Side-chain substitutions in a minibinder against a Herbidospora SCP domain-containing protein

The starting design was a 68-residue, three-helix minibinder, modelled with its third helix lying against the target, an SCP domain-containing protein from Herbidospora. All structures and binding outcomes here were computed rather than measured.

Target sequence: MIKHLVIATLAALAPALPASADPIPGHALSFHNEARAFHGTGPVEWDAALREDARWHARTCSFAPSDHDGRYGENLYVTTRQADDATVLRDAVVSWASEAAKFDVRNHRYAQDIGHYIQAIGAKTGRLGIAIADCPAGTIFGAPTKFVVARYQGAVNSAS

Starting design: MEYLSRAEALGKSKKQLKKLLKKVDKLLKESKDPEEKEEIVKQGMDLMWAINFKNRNPEYEIEEEEEE

Here is the predicted structure of the unmutated complex.
């Protein structure tokens, strides 16, 4: 009787994932918020609409900024490494965050060439959506790639 | 191939950047070391970033500077 209660609790947690059955939101938030904590910025929250926009762009397999007229931030990452989504997302976030280390945020000359760093860890960023696409050989590079698109916006109740 | 930062890549014309991208793709095709491939891809991303930035901000194009 007591054994069944414990087993049932564990089993109930494993098979019933939320609507997406998709670990991407959890990994994306965890990796971003770890980097943001290191840089002293507050956490971001998941935004499913930003994720849908990111997915649409990722599937184009075009390593170019989407046409969004500056309404949100965007980071792009590509790799030839055929790894699971968690590994690819971690590598993407590490890549974007390492741009900050190159510029040393104590220097104030980080404008245009650290734009992606500002999106991922900037104080004004409050919401995140991210997607991964598998891109065939001959789309971004001559080899098959995984293409990551992240979209960012300010917090919903942030004054503009 | 010596690595170009994003700032250094912005100092190139789009024509020069496209030539460098062709070299990146050739090096990527020839490479058999996964870690070397990742470094080549990283350079490719920064070159593409610079081209895309200039496409969206034409005033940052440096056409006359390629003769330097």
């Amino acid at each position: 009787m007591i054994k069944h209660l414990v087993i049932a609790t564990l089993a109930a947690l494993a098979p019933a994932l939320p609507a997406s059955a998709d670990p991407i939101p959890g990994h994306a938030l965890s990796f971003h918020n770890e980097a943001r904590a290191f840089h002293g910025t507050g956490p971001v929250e998941w935004d499913a609409a930003l994720r849908e926009d990111a997915r649409w762009h990722a599937r184009t397999c075009s390593f170019a900024p989407s046409d969004h007229d500056g309404r949100y931030g965007e980071n792009l990452y590509v790799t030839t490494r055929q790894a699971d989504d968690a590994t690819v997302l971690r590598d993407a976030v590490v890549s974007w965050a390492s741009e900050a280390a190159k510029f040393d945020v104590r220097n104030h000359r980080y404008a245009q060439d650290i734009g992606h760093y500002i999106q991922a860890i900037g104080a004004k960023t409050g919401r995140l959506g991210i997607a991964i696409a598998d891109c065939p050989a001959g789309t971004i590079f001559g080899a098959p790639t995984k293409f990551v698109v992240a979209r960012y916006q300010g917090a919903v109740n942030s004054a503009s | 191939m010596e690595y170009l930062s994003r700032a250094e890549a912005l100092g190139k014309s789009k024509k020069q950047l496209k030539k460098l991208l062709k070299k990146v793709d050739k090096l990527l095709k020839e490479s058999k070391d996964p870690e070397e491939k990742e470094e080549i891809v990283k350079q490719g991303m920064d070159l593409m970033w610079a081209i895309n930035f200039k496409n969206r901000n034409p005033e940052y194009e440096i056409e006359e500077e390629e003769e330097e």

On binder helix 3, V41, M45 and M48 covered a largely hydrophobic target patch formed by F63, Y77, V78, T80, I140 and F141. Binder E38 hydrogen-bonded to target T79, W49 rested on target D113, and K42 lay near the like-charged target K102. Binder N52 and R56 both touched target P65 and hydrogen-bonded to the backbone of target F63 and S66, respectively. From helix 2, L28 met target F141 and D25 bonded to the backbone of target G142. From helix 1, R6 formed a salt bridge with target E99. Every substitution below was made in the binder.

Trial 1. D25S with R56Q greatly weakened predicted binding. D25 had bonded to the backbone of target G142, and R56 to that of target S66 while lying against P65. Shorter side chains may have fallen short of these loops, but the variant could not be placed reliably, and the two effects could not be separated.

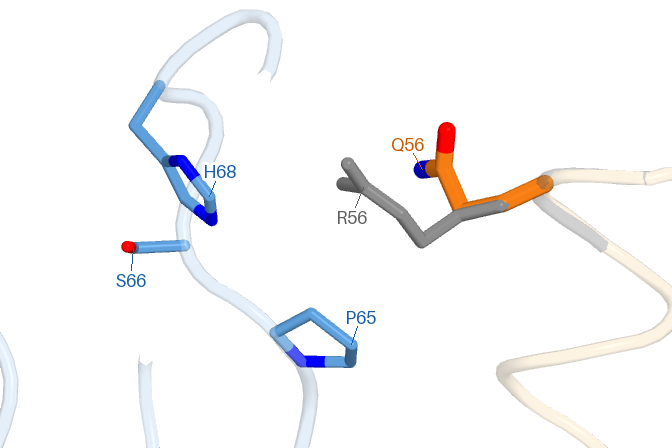
R56Q, with the variant laid onto the earlier pose, showing the old side chain in gray, the new one in orange and target P65, S66 and H68 in blue. Dashes in these pictures mark polar contacts in a single prediction; only those that persist from model to model count as bonds in the text.

Trial 2. Predicted affinity following L21R turned out higher. Leucine had made no lasting target contact, whereas arginine hydrogen-bonded to the backbone of target I140 and lay against F141. Its long stem and hydrogen-donating tip probably suited a loop offering both an aromatic ring and a carbonyl. The gain came although D25 lost its bond to target G142 and V41 left target V78. L21R was carried forward.

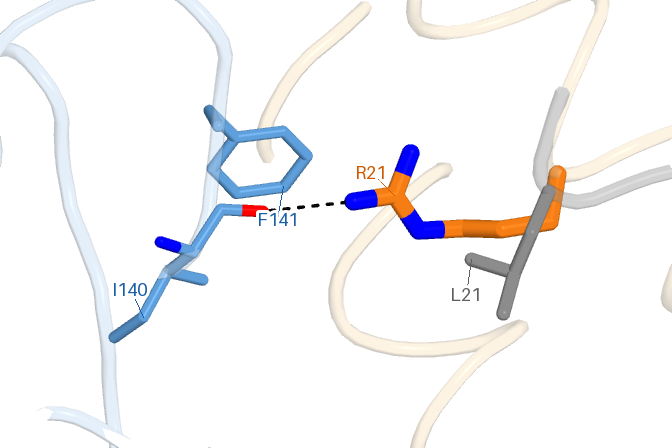
L21R beside target I140 and F141.

Trial 3. For variant V41E, predicted affinity was lower than for the running best. Valine had sat against target T79, T80 and F141. Glutamate kept those contacts and added hydrogen bonds to T79 and T80, but binder E38 lost its own bond to T79. The neighboring acids may have competed, and partly burying a charge may have cost more than the new bonds returned.

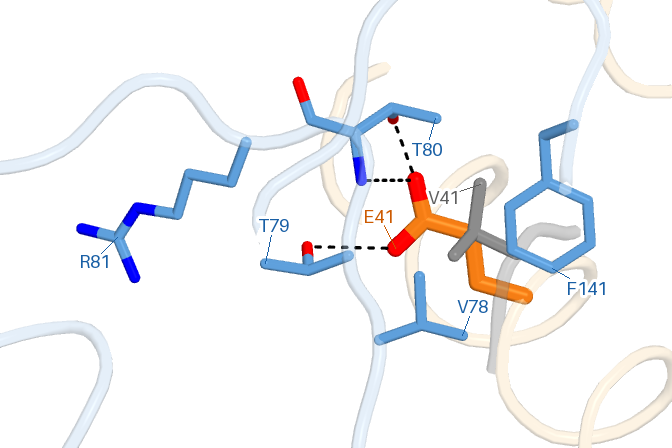
V41E among target V78, T79, T80, R81 and F141.

Trial 4. The binder carrying R6M fell far below the running best in predicted binding. In the running best, R6 lay against target E99 and Y117 and hydrogen-bonded to Y117. Methionine touched target F103 instead. That nonpolar contact apparently could not replace a hydrogen bond and a positive charge beside an acid.

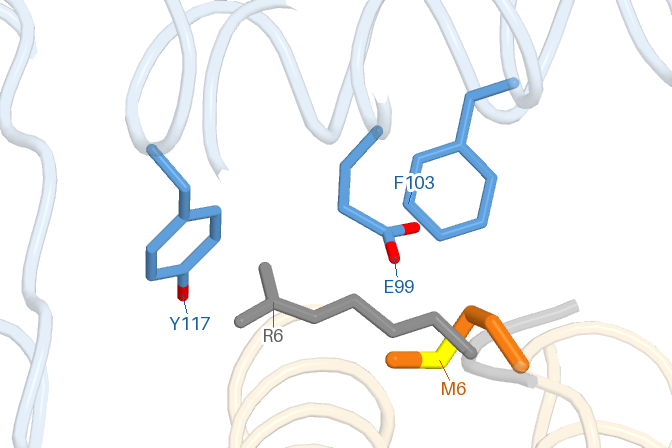
R6M with target E99, F103 and Y117.

Trial 5. M45I sharply weakened modelled binding. From the middle of helix 3, methionine had reached target F63, Y77 and V78, while isoleucine reached only V78. The shorter, branched side chain probably left the space by the aromatic rings unfilled. A new contact between binder W49 and target Y110 did not compensate.

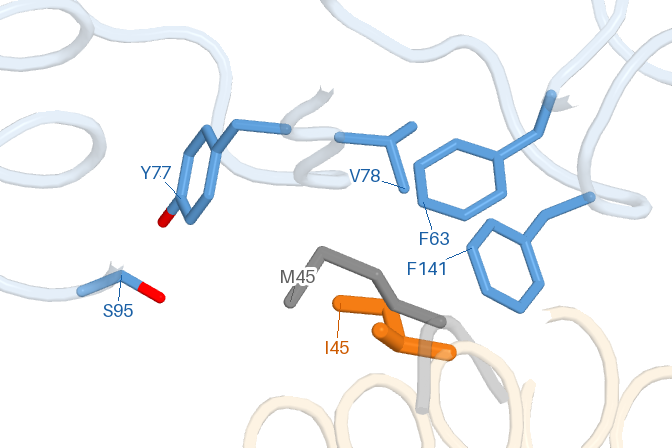
M45I with target F63, Y77, V78, S95 and F141.

Trial 6. Computed affinity following R6W turned out much lower. Arginine had engaged target E99 and Y117, but the tryptophan variant had no dependable pose from which to read contacts. As with methionine, removing the charged, flexible hydrogen-bond donor was a plausible cause.

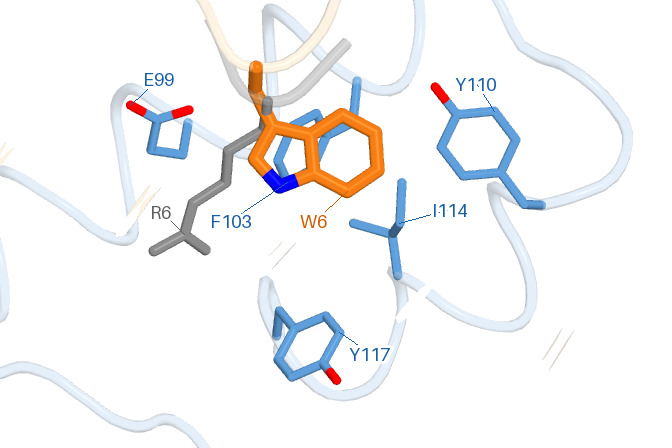
R6W near target E99, F103, Y110, I114 and Y117.

Trial 7. For variant E38K, expected affinity was far below that of the running best. Early in helix 3, glutamate had hydrogen-bonded to target T79 and T80 and to the backbone of T80 and R81, while resting against R81. With lysine, the binder took a different pose, in which this residue touched target V94. Lysine cannot accept hydrogen bonds as a carboxylate does, and target R81 may also have repelled it.

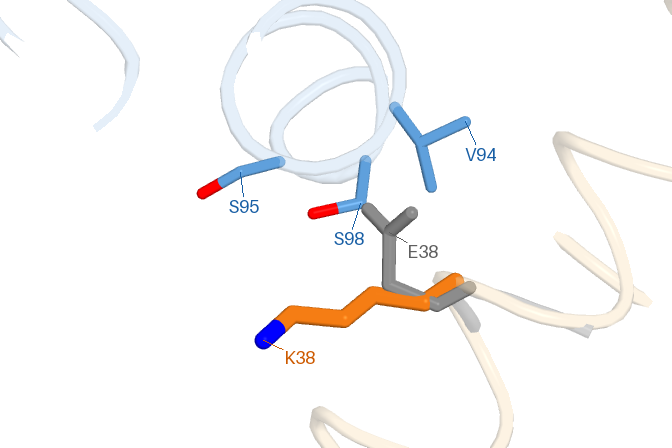
E38K near target V94, S95 and S98, with the old binder laid onto the new pose.

Trial 8. The binder carrying R56L was predicted to underperform the running best by a wide margin. Arginine, late in helix 3, had leaned on target P65. Leucine could in principle pack against proline too, yet no reliable placement emerged, so that contact alone did not explain the loss.

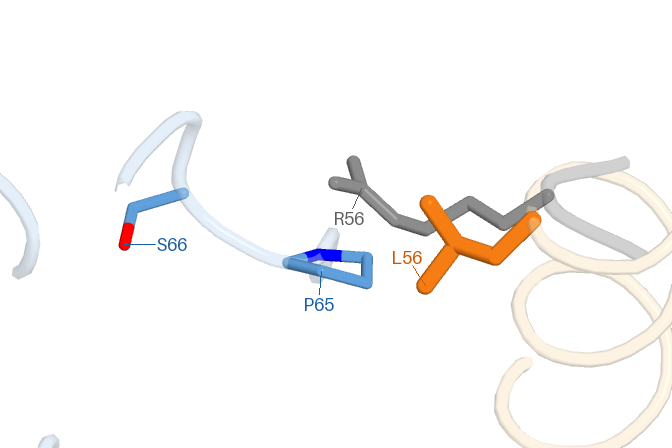
R56L near target P65 and S66, with the variant laid onto the earlier pose.

Trial 9. R21K weakened predicted binding. Like arginine, lysine bonded to the backbone of target I140 and touched F141, and binder V41 regained target V78. The contacts therefore did not account for the drop. Arginine's flat guanidinium group may simply have fitted this loop better than an amine.

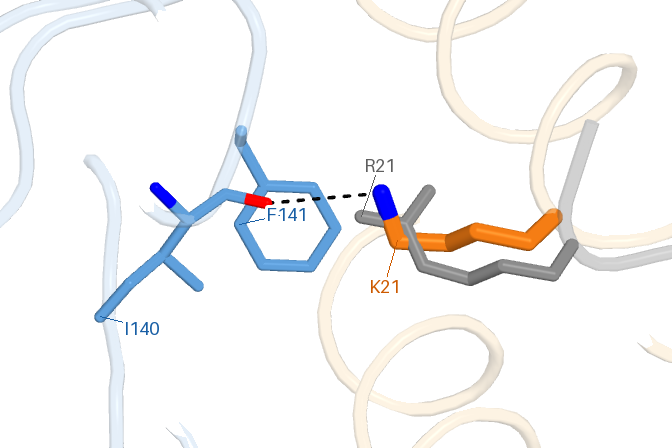
R21K beside target I140 and F141.

Trial 10. Modelled affinity following R6V turned out far lower. Valine exchanged arginine's contacts with target E99 and Y117 for one with F103. Binder V41 picked up target V78, while M48 lost target I140. Flexible, aromatic and small branched replacements had now all fared poorly, which pointed to arginine's charge and hydrogen bonding more than its size.

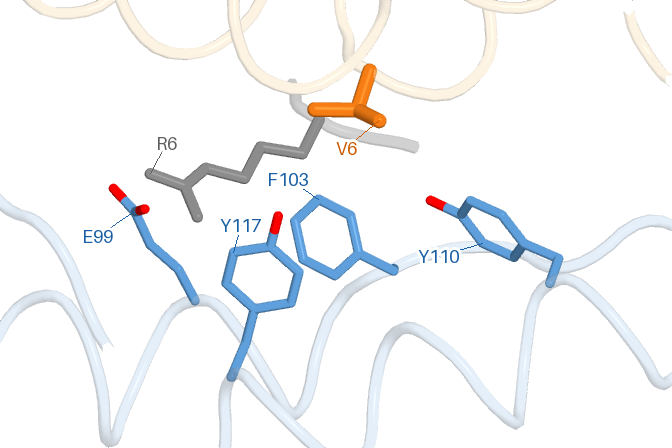
R6V with target E99, F103, Y110 and Y117.

Trial 11. For the variant combining E38K and E59D, predicted affinity was lower than for the running best. The pose changed again, and position 38 left target T79, T80 and R81 for V94. Binder loop residue E59 had been near the like-charged target D113, whereas aspartate made no consistent contact. Eased repulsion might explain why the loss was smaller than with E38K alone, but E59D was never tried by itself.

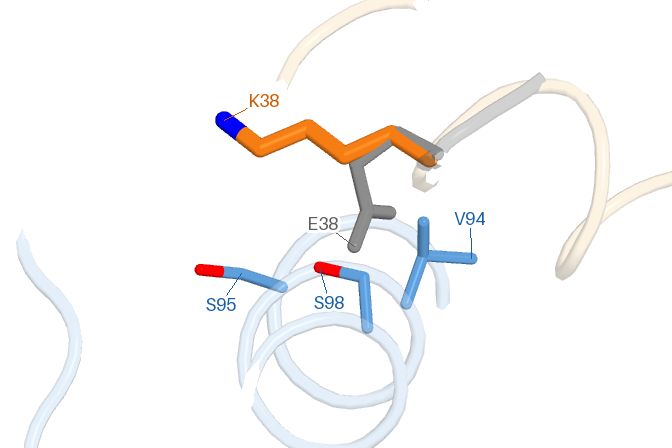
E38K beside target V94, S95 and S98, with the old binder superposed on the new pose.

Trial 12. The binder carrying K37R outperformed the running best in predicted binding. Lysine, on helix 3, had no persistent partner on the target, and arginine only grazed target A143. Farther along the helix, binder F53 gained a contact with target Y117. A small adjustment in how the helix sat may have helped, since the direct contact explained little. K37R was kept alongside L21R.

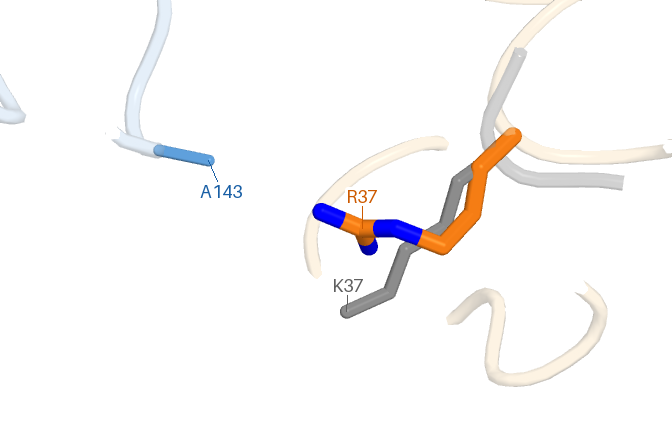
K37R near target A143.

Trial 13. D25E greatly weakened computed binding. Aspartate on helix 2 had only brushed target F141, while glutamate met target F38 in a different pose. The charge was unchanged, so the extra length may have been hard to accommodate beside the F141 loop, although so light an original contact did not establish this.

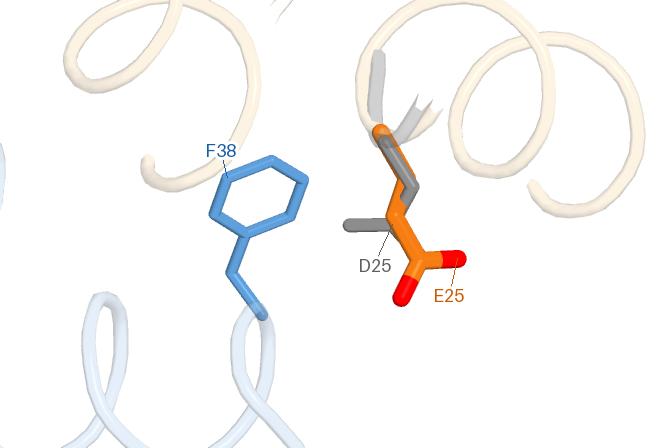
D25E near target F38, with the old binder laid onto the new pose.

Trial 14. Predicted affinity following D25M and V41Y turned out much lower. D25 had skimmed target F141, and V41 had fitted against target T80 and F141. The variant yielded no trustworthy pose. Larger side chains may have crowded F141, but neither substitution could be blamed individually.

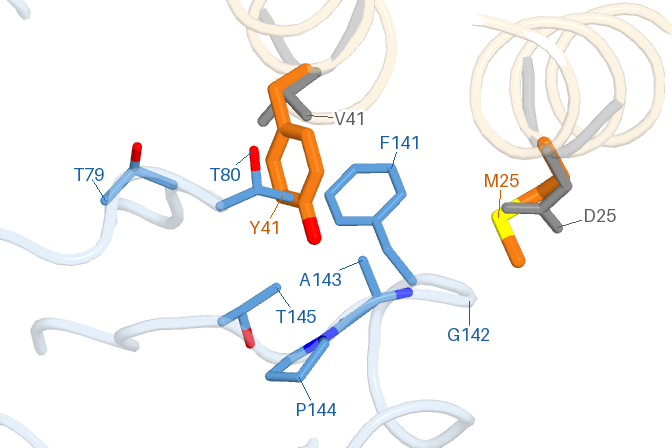
V41Y and D25M near target T79, T80 and F141 through T145, with the variant laid onto the earlier pose.

Trial 15. For variant R56E, modelled affinity was far lower than for the running best. There, arginine lay along target P65 and H68 and bonded to the H68 backbone. Glutamate kept P65, lost H68 and hydrogen-bonded to target Y117 instead. Together with the leucine result, this suggested that the loop preferred a long, positive hydrogen-bond donor, and that touching P65 was not enough.

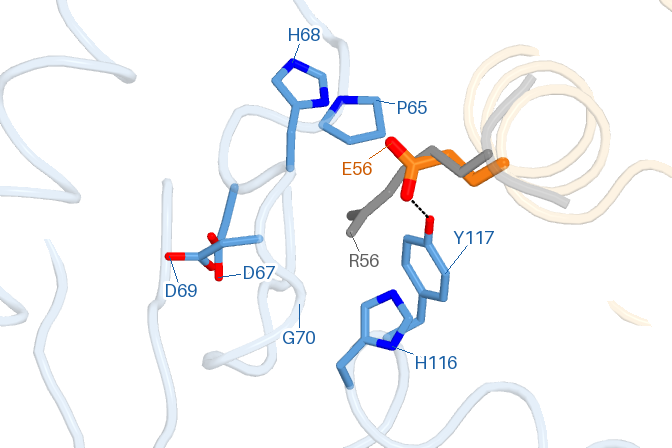
R56E with target P65, D67, H68, D69 and Y117.

Trial 16. The binder carrying K29A and F53V was predicted to bind better than the running best. Position 29, on helix 2, had no regular target contact before or after. On helix 3, F53 had pressed against target I114 and Y117, whereas valine scarcely reached I114. The contacts did not explain the gain. Alanine may have favored the helix, or valine may have let its neighbors settle, but neither was tested alone. Both were carried forward.

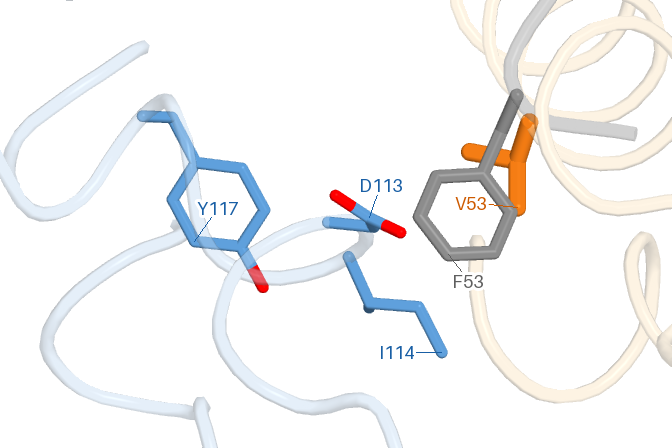
F53V with target D113, I114 and Y117.

Trial 17. M45K severely weakened predicted binding. Lysine retained methionine's contacts with target F63 and V78 but lost Y77. Elsewhere, binder D25 bonded to the target G142 backbone, L28 gained target T80, and R6 came away from target E99. A charge in this hydrophobic patch was probably costly, and the loss of Y77, shared with isoleucine, suggested that reaching this ring mattered.

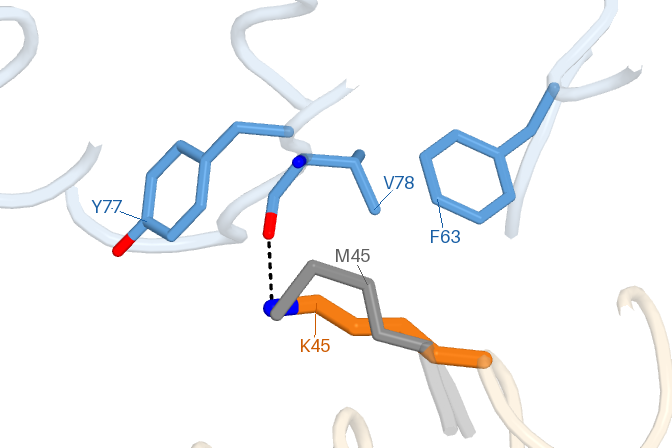
M45K with target F63, Y77 and V78.

Trial 18. Expected affinity following N52L and R56G turned out far lower. N52 had bonded to the backbone of target F63 and nestled against A64 and P65, and R56 had also touched P65. The variant could not be positioned with confidence. Leucine cannot make that side-chain hydrogen bond, and glycine removes packing and tends to loosen helices, so either or both could have been responsible.

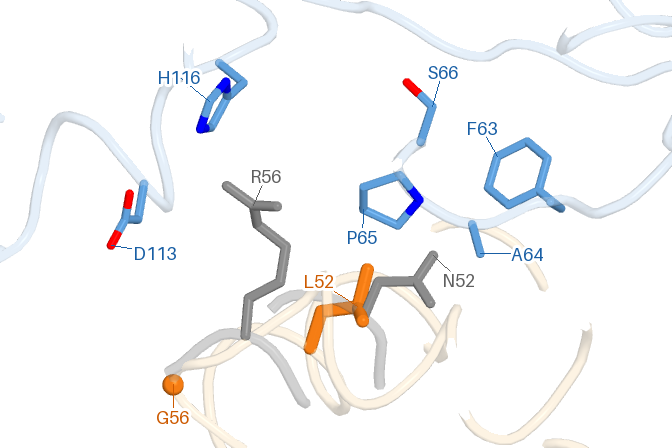
N52L and R56G near target F63, A64, P65 and S66, with the variant laid onto the earlier pose.

Trial 19. For variant N57H, predicted affinity was similar to that of the running best. In the loop after helix 3, asparagine had just reached target D113, and histidine rested against it more fully. Added contact at this peripheral position seemed to matter little, and the substitution was not kept.

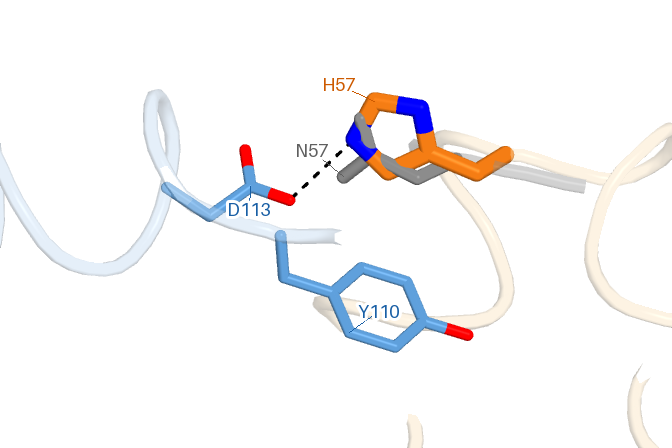
N57H with target Y110 and D113.

The overall best was the design from trial 16, carrying L21R, K29A, K37R and F53V. It was predicted to bind far better than the starting design, and its interface was modelled with confidence.

Final design: MEYLSRAEALGKSKKQLKKLRKKVDKLLAESKDPEEREEIVKQGMDLMWAINVKNRNPEYEIEEEEEE

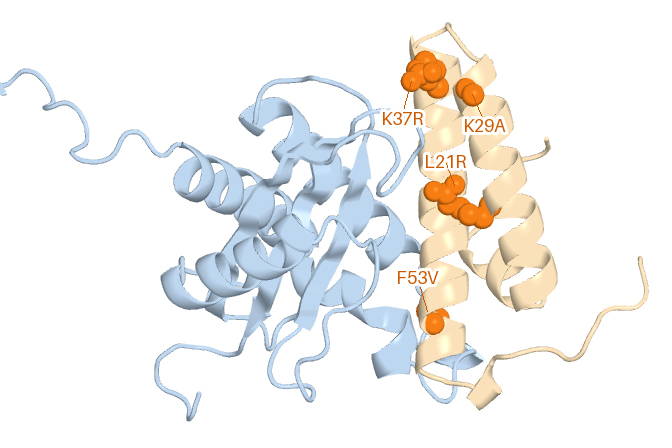
The final complex, with the target in pale blue, the binder in pale orange and the side chains from L21R, K29A, K37R and F53V as orange spheres.

The predictions favored a binder with a nonpolar center on helix 3. Position 45 called for a long, unbranched, uncharged side chain, with methionine spanning target F63, Y77 and V78. Position 41 did better with compact valine than with glutamate against target T80 and F141. Binder L28 and M48 completed the cover of target F141, and W49 lay on target I114 and Y117, although these positions were never varied.

Around that center, the predictions favored specific polar side chains: arginine at 6 beside target E99, arginine at 21 on the target I140 backbone and F141, and arginine at 56 along the target P65 loop. They favored glutamate at 38, which in the final model hydrogen-bonded to target T79 and formed a salt bridge with R81. Arginine was also preferred to lysine at 37, despite little direct contact. Binder N52 bonded to the target F63 backbone and K42 paired with target E99, but neither contribution was isolated.

The predictions disfavored nonpolar replacements at binder positions 6 and 56, charge reversal at 38 or 56, the charges tried at 41 and 45, and a longer acid at 25. Extra contacts were no guarantee of better predicted binding, and even conservative exchanges, such as lysine for arginine, could change the outcome.